The target is a NUDIX domain-containing protein from Candidatus Saccharibacteria.

Target sequence: MGYVGSYVWQLSQKVGDKKLLTTTVDVLPVDKAGRVKLIYAKAFDRWSTVGGHVEEGDSYASAALHELREEAGITAHASDLELFATQSGPGRVYHYPDGDTQAFTVVFCLKQWQSEASHTDTEEVATGQRFSLDEALQLNTNDATRQILTAYQRYSETGVVQMIEER

Starting minibinder sequence: MSEYEELKLKLVKIVEKHINKIVKEAEKYLKENPGATSYEAYIEAAYKLMKQNPEEYKKDLEVIEKLKKELQ

Structure prediction before any mutation:
Amino acid sequence: MGYVGSYVWQLSQKVGDKKLLTTTVDVLPVDKAGRVKLIYAKAFDRWSTVGGHVEEGDSYASAALHELREEAGITAHASDLELFATQSGPGRVYHYPDGDTQAFTVVFCLKQWQSEASHTDTEEVATGQRFSLDEALQLNTNDATRQILTAYQRYSETGVVQMIEER
Amino acid sequence: MSEYEELKLKLVKIVEKHINKIVKEAEKYLKENPGATSYEAYIEAAYKLMKQNPEEYKKDLEVIEKLKKELQ
Repeated sequence: MGYVGSYVWQLSQKVGDKKLLTTTVDVLPVDKAGRVKLIYAKAFDRWSTVGGHVEEGDSYASAALHELREEAGITAHASDLELFATQSGPGRVYHYPDGDTQAFTVVFCLKQWQSEASHTDTEEVATGQRFSLDEALQLNTNDATRQILTAYQRYSETGVVQMIEER
Repeated sequence: MSEYEELKLKLVKIVEKHINKIVKEAEKYLKENPGATSYEAYIEAAYKLMKQNPEEYKKDLEVIEKLKKELQ
């Protein structure tokens, strides 16, 4: 689903130029070898986490599960989602032609799942790949994704949920 | 619907049609022009793309040229 017709787009039509505050989720699947699964965002020519906006009728968990199926081909139980970070701040902005939004993000990792499709290529994303954390930190990503990967590294070492402040 | 809202809807539809070619240029414009709005950035990005191949984009370019003029 693209931007036009989405919940965020529908609200932007009603509020004019006022910046909307939105809720998003990101998910980092991690296999037993510690490799992370990332997807390739075609329009931006860069790697990214699985994620998207929380839609009307969703919880954080149901939104995360929807994005996992759509972008990564992963079917999982909500009980397997593990919250490890939040990501927010004035720098967490999405730029649409009819206005900006500022996102407030809950970030999960996922260490086990029921199934995984071998092919999930869409118009927006290419089929995901797995990387060691060190490899992932060297990929062409945006700052938000790099912050999530760094936060996961700290979380895996400390067990402490991370608060990512995006300036 | 006001004229501004109609023009904004036209821009959003044009951008969606060409999103894979426009979005990186709009991001670049915003980085290079910190005071610009996203509305301005997408108009400028669409203009830059379409001027490279005016015949390919003819109808959409006419809309973008009108929007760009109204920014001035």

All structures and outcomes here are computational: a prediction, not an assay, decides each comparison.

## Variant 1: p.Ser38Met

Q: What is p.Ser38Met likely to do to the starting design's binding?

A: Likely diminish it greatly. Ser38, in the binder's second helix, hydrogen-bonds to the target's His95 and Asp100. Methionine is longer and lacks the hydroxyl, which may explain why the variant cannot be reliably placed on the target. The starting design remains the current lead.

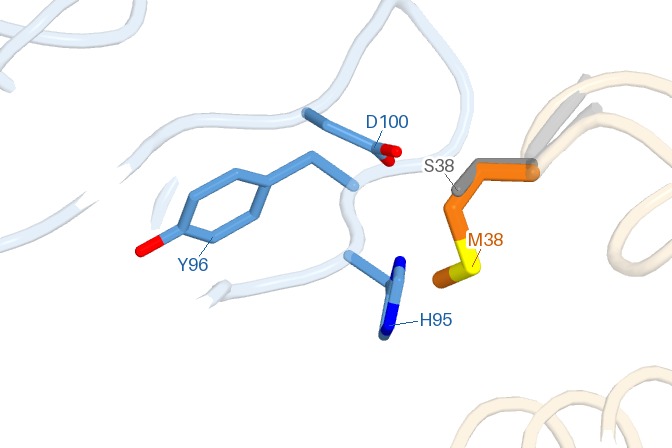
Close-up of p.Ser38Met overlaid on the earlier pose, with the old side chain gray, the new one orange, and target His95, Tyr96 and Asp100 blue. Here and below, any dashes link polar atoms that lie close in one sampled model; the text counts only contacts that most of the models share.

## Variant 2: p.Tyr4Trp

Q: Is it correct to say that p.Tyr4Trp outperforms the current lead?

A: No, it is predicted to underperform. Tyr4, early in the binder's first helix, hydrogen-bonds to Asp17 in a target loop, whereas tryptophan makes no lasting contact. Binder Glu16 gains a hydrogen bond to the backbone of target Tyr3, but that apparently does not compensate. Tyr4 stays.

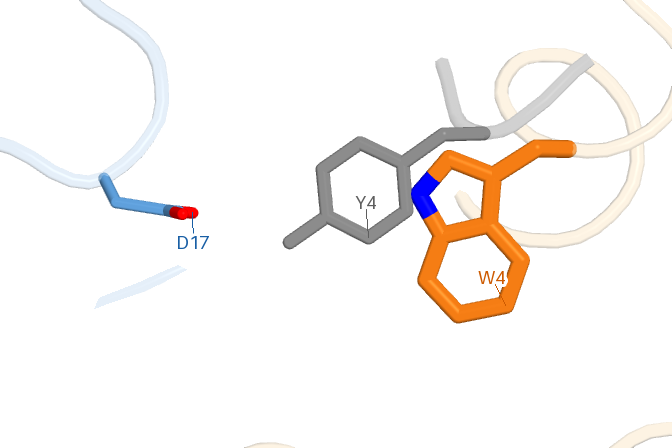
Close-up of p.Tyr4Trp with target Asp17.

## Variant 3: p.Tyr42Leu

Q: Can you tell me whether p.Tyr42Leu damages the interface?

A: Yes, binding likely suffers severely. From the binder's second helix, Tyr42 hydrogen-bonds to the backbone of target His95 and rests against His95, Tyr96 and Pro97. With leucine, no convincing complex emerges, suggesting that a hydrophobic side chain is not enough without the ring and hydroxyl. Tyr42 is kept.

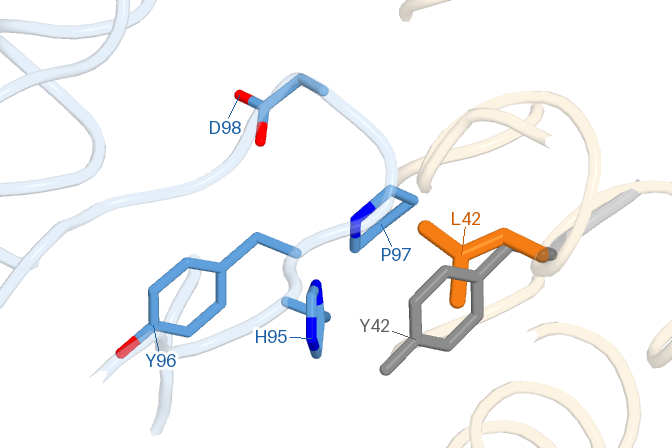
Close-up of p.Tyr42Leu overlaid on the earlier pose, with target His95, Tyr96, Pro97 and Asp98.

## Variant 4: p.Glu16Phe

Q: Does the p.Glu16Phe variant still hold onto the target as well as before?

A: Yes, about as well, by prediction. Glu16 in the first helix touches target Val4; phenylalanine also reaches Tyr3, Tyr96 and Pro97, and binder Leu9 meets target Trp9. However, binder Lys8 loses its salt bridge to target Asp17, and binder Tyr42 stops packing against target His95. Gains and losses may cancel, and the current lead stands.

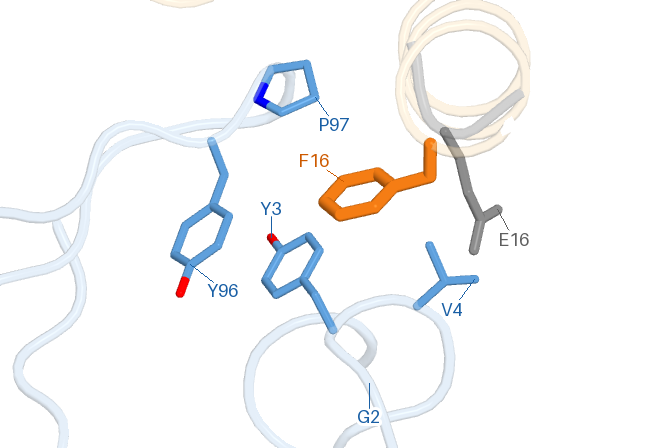
Close-up of p.Glu16Phe with target Gly2, Tyr3, Val4, Tyr96 and Pro97.

## Variant 5: p.Lys13Ile

Q: Imagine a binder that differs from the current lead only by p.Lys13Ile. How would its affinity compare?

A: Its predicted affinity is much higher. Neither residue at this first-helix position contacts the target consistently. Elsewhere, binder Glu16 gains a hydrogen bond to the target's Tyr3 backbone and binder Asn20 settles against target Ala43, while binder Tyr42 loses its packing with target His95. These shifts do not clearly explain so large a gain, which may be indirect. This variant becomes the current lead.

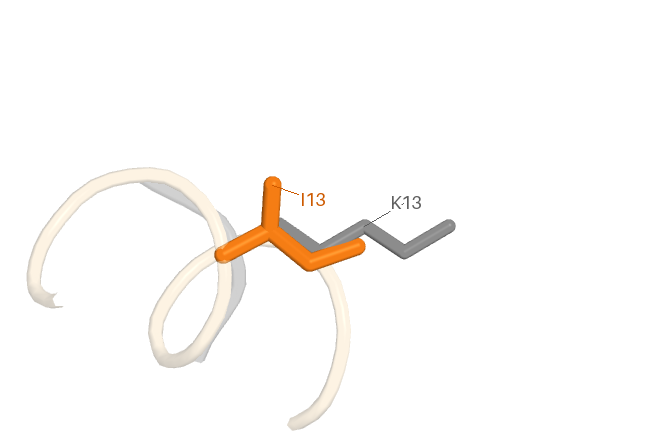
Close-up of p.Lys13Ile, with no target residue near enough to draw.

## Variant 6: p.Ser38Ile

Q: What is p.Ser38Ile likely to do to binding?

A: Likely weaken it sharply. Isoleucine is branched and nonpolar, so it cannot replace serine's hydrogen bonds to target His95 and Asp100. As with methionine, the model finds no dependable binding position. The current lead keeps Ser38.

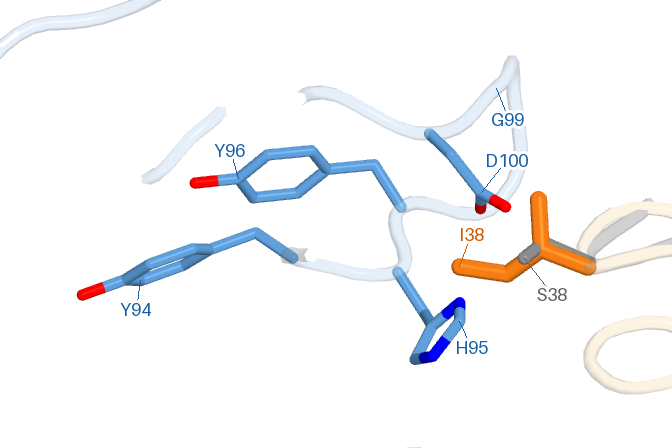
Close-up of p.Ser38Ile overlaid on the earlier pose, with target Tyr94, His95, Tyr96, Gly99 and Asp100.

## Variant 7: p.Asn20Val

Q: Would it be correct to say that p.Asn20Val binds better than the current lead?

A: No, it is expected to bind less well. Asn20 in the first helix sits against Ala43 in a target helix, while valine only grazes the target's Ala43 and Glu123. Its shorter, nonpolar side chain probably fits this spot less well, and Asn20 stays.

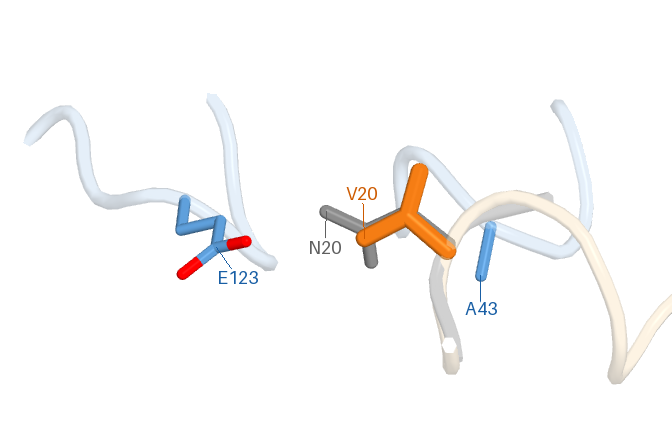
Close-up of p.Asn20Val with target Ala43 and Glu123.

## Variant 8: p.Ser38Pro

Q: Does p.Ser38Pro damage the interface?

A: Yes, predicted binding suffers heavily. Proline has neither a hydroxyl nor a backbone NH to offer target His95 and Asp100, serine's partners, and the binder's placement becomes uncertain. Even a compact replacement fares poorly, so bulk is probably not the only issue. The substitution is dropped.

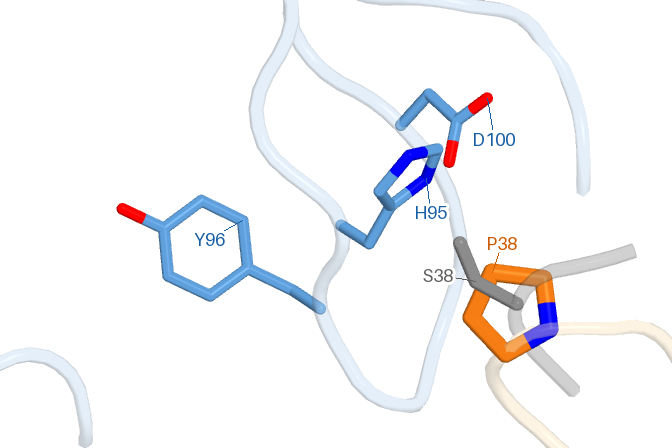
Close-up of p.Ser38Pro with target His95, Tyr96 and Asp100.

## Variant 9: p.Ser38Gln

Q: Does the p.Ser38Gln variant hold on as well as the current lead?

A: No, it is predicted to hold on far less well. Glutamine can form hydrogen bonds, yet it too yields no reliable complex. The four replacements together suggest that target His95 and Asp100 need a polar group at serine's short reach. Ser38 remains.

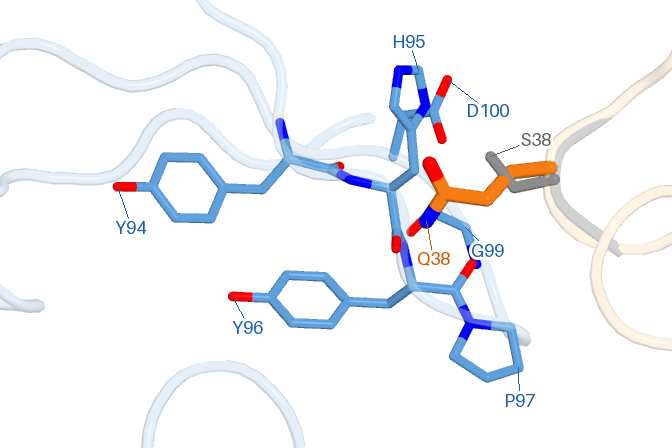
Close-up of p.Ser38Gln overlaid on the earlier pose, with target Tyr94, His95, Tyr96, Pro97, Gly99 and Asp100.

## Variant 10: p.Asn20Gly

Q: Suppose the only difference from the current lead is p.Asn20Gly. How would affinity compare?

A: It is computed to be much lower. Asparagine's packing against target Ala43 gives way to a hydrogen bond between the two backbones. Binder Leu9 and Tyr42 gain packing with target Trp9 and His95 respectively, but binder Tyr4 lets go of target Asp17, and binder Glu16 loses a hydrogen bond to the target's Val4 backbone. As with valine, asparagine's fit seems to be missed, and glycine may also loosen the helix. Asn20 is retained.

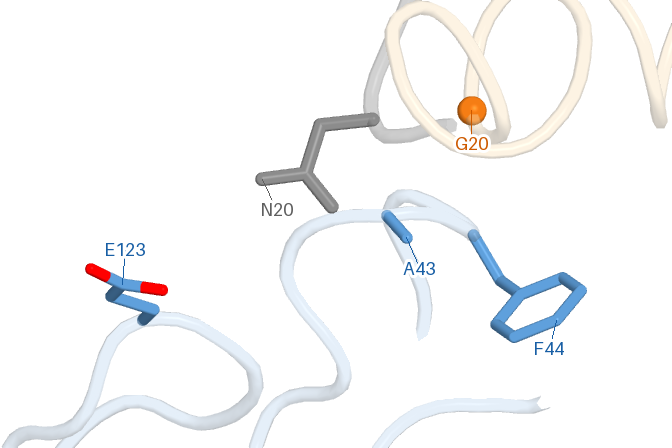
Close-up of p.Asn20Gly with target Ala43, Phe44 and Glu123.

## Variant 11: p.Ile19Lys

Q: What is p.Ile19Lys likely to do to binding?

A: Likely enhance it. Ile19 in the first helix only brushes target Ala43, whereas lysine lies against Glu124 in a target loop and forms a salt bridge with it. Binder Leu9 and Tyr42 also gain packing with target Trp9 and His95 respectively.

In exchange, binder Asn20 leaves target Ala43, and binder Glu16 loses its hydrogen bonds to the target's Tyr3 and Val4 backbone and ends up near the like-charged Glu124. The new charge pair plausibly outweighs these costs. This variant, which also carries Ile13, becomes the current lead.

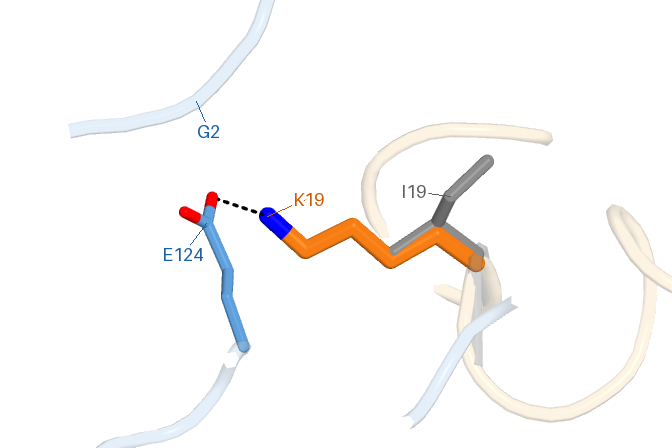
Close-up of p.Ile19Lys with target Gly2 and Glu124.

## Variant 12: p.Val23Ala

Q: Is it correct that p.Val23Ala outperforms the current lead?

A: No, its predicted binding is weaker. Val23 in the first helix covers target Ala43 and Phe44, but alanine reaches only Phe44. Binder Asn20 and Lys24 pick up contacts on this patch and binder Glu16 regains its bond to target Tyr3, while binder Leu9 loses target Trp9. The reduced hydrophobic cover probably matters most, and Val23 stays.

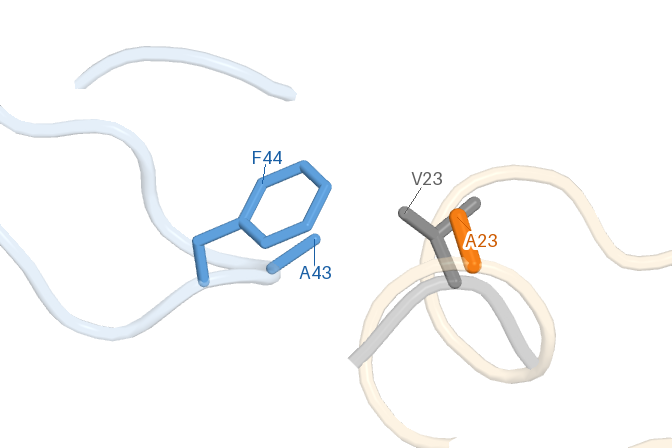
Close-up of p.Val23Ala with target Ala43 and Phe44.

## Variant 13: p.Lys59Glu

Q: Can you tell me whether p.Lys59Glu harms the interface?

A: It likely does not, as predicted binding is about the same. Position 59 is in the binder's third helix, and neither residue stays in touch with the target, which may be why reversing the charge matters little. The current lead is unchanged.

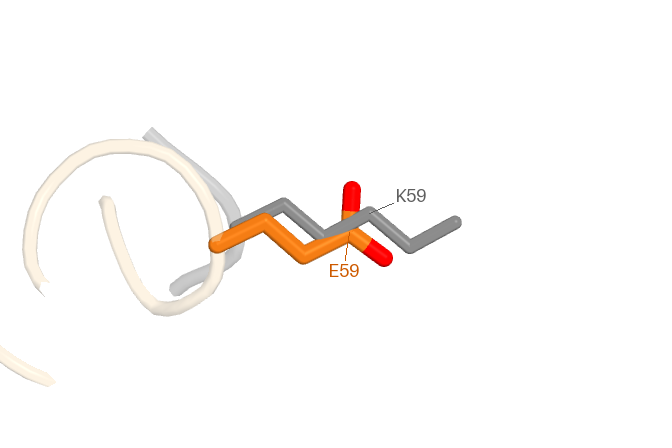
Close-up of p.Lys59Glu, with no target residue near enough to draw.

## Variant 14: p.Leu30Arg

Q: Does the p.Leu30Arg variant keep its hold on the target?

A: No, its modelled hold is far weaker. Leu30, late in the first helix, leans on target His95, which binder Ser38 and Tyr42 also engage. With arginine, no trustworthy arrangement is found, perhaps because a long, charged side chain disrupts this cluster. Leu30 is kept.

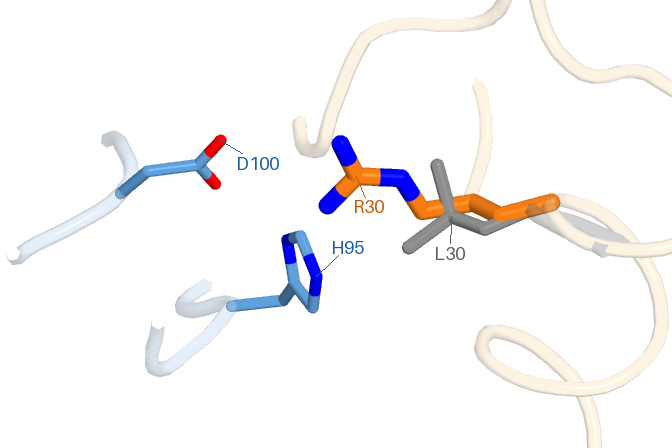
Close-up of p.Leu30Arg overlaid on the earlier pose, with target His95 and Asp100.

## Variant 15: p.Lys8Arg

Q: Imagine the current lead with only p.Lys8Arg added. How would its affinity compare?

A: It is expected to be lower. Lys8 in the first helix forms a salt bridge with target Asp17 and touches Asp98. Arginine instead lies against the target's Gly16 and Asp98 and hydrogen-bonds to the Asp98 backbone. The charge is conserved but the salt bridge is gone, which probably explains the drop. Lys8 stays.

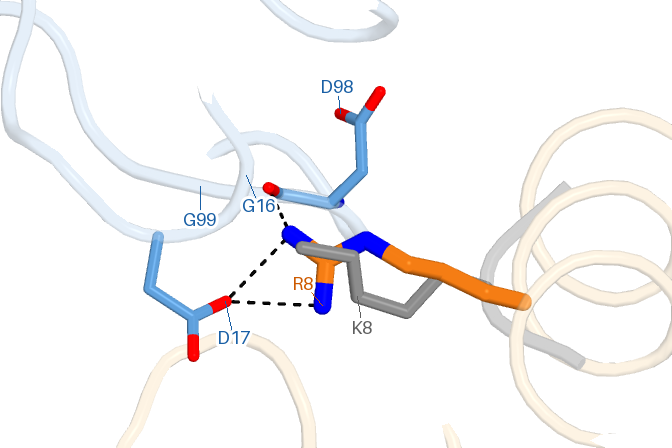
Close-up of p.Lys8Arg with target Gly16, Asp17, Asp98 and Gly99.

## Variant 16: p.Glu16Asp

Q: What is p.Glu16Asp likely to do to binding?

A: Likely very little. Aspartate keeps glutamate's contact with target Val4 and no longer sits close to the negative Glu124. Easing that possible repulsion brings no clear predicted benefit, so the current lead keeps Glu16.

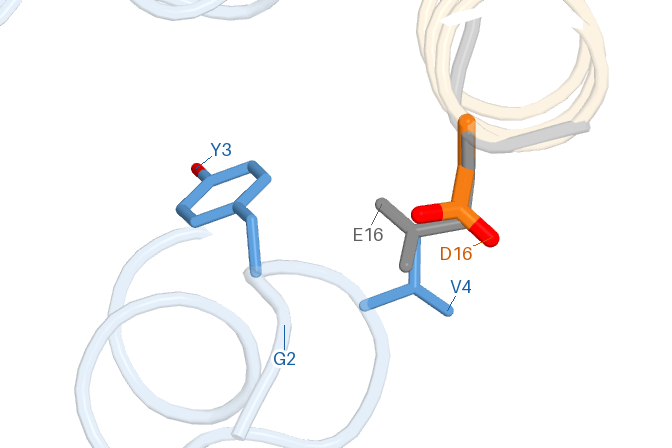
Close-up of p.Glu16Asp with target Gly2, Tyr3 and Val4.

## Variant 17: p.Lys68Arg

Q: Is it correct to say that p.Lys68Arg outperforms the current lead?

A: No, predicted performance is on par. Neither side chain at this third-helix position makes a stable contact with the target. Binder Leu9 loses its packing with target Trp9, at no evident cost. The substitution is not carried forward.

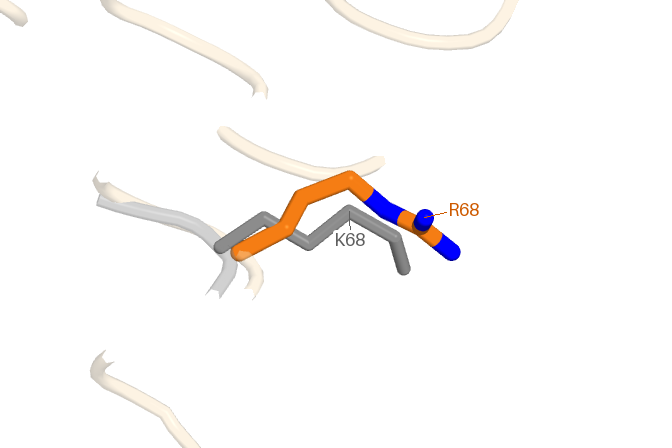
Close-up of p.Lys68Arg, with no target residue near enough to draw.

## What the predictions favor

The best design carries p.Lys13Ile and p.Ile19Lys. It is predicted to bind far better than the starting design, with a confidently modelled interface.

Final sequence: MSEYEELKLKLVIIVEKHKNKIVKEAEKYLKENPGATSYEAYIEAAYKLMKQNPEEYKKDLEVIEKLKKELQ

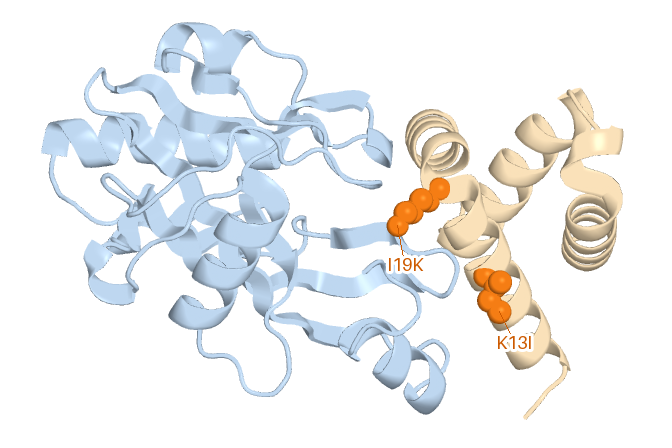
The final complex, with the target pale blue, the binder pale orange and the side chains that differ from the start as orange spheres.

The predictions favor three binder residues gathered around target His95: a small hydroxyl side chain at 38 that also bonds to target Asp100, a tyrosine at 42 that spans target His95 to Pro97, and a nonpolar leucine at 30. Every substitution tried at these positions is predicted to cost heavily.

Along the binder's first helix, they favor Tyr4 and Lys8 for target Asp17, Lys19 for target Glu124, and the hydrophobic Val23 for target Ala43 and Phe44. Asparagine is preferred at 20, where it finally hydrogen-bonds to the target's Glu123 backbone, and isoleucine at 13, for reasons that remain unclear.

Other modelled contacts go untested: binder Leu11, Val12 and Val15 surround target Pro97, and binder Lys24 and Glu27 form salt bridges with target Asp45 and Arg46 respectively. Binder positions 16, 59 and 68 tolerate the substitutions tried. The predictions argue against shrinking the side chains at 20 and 23, and against seemingly conservative swaps at 4 and 8 that give up a bond to target Asp17.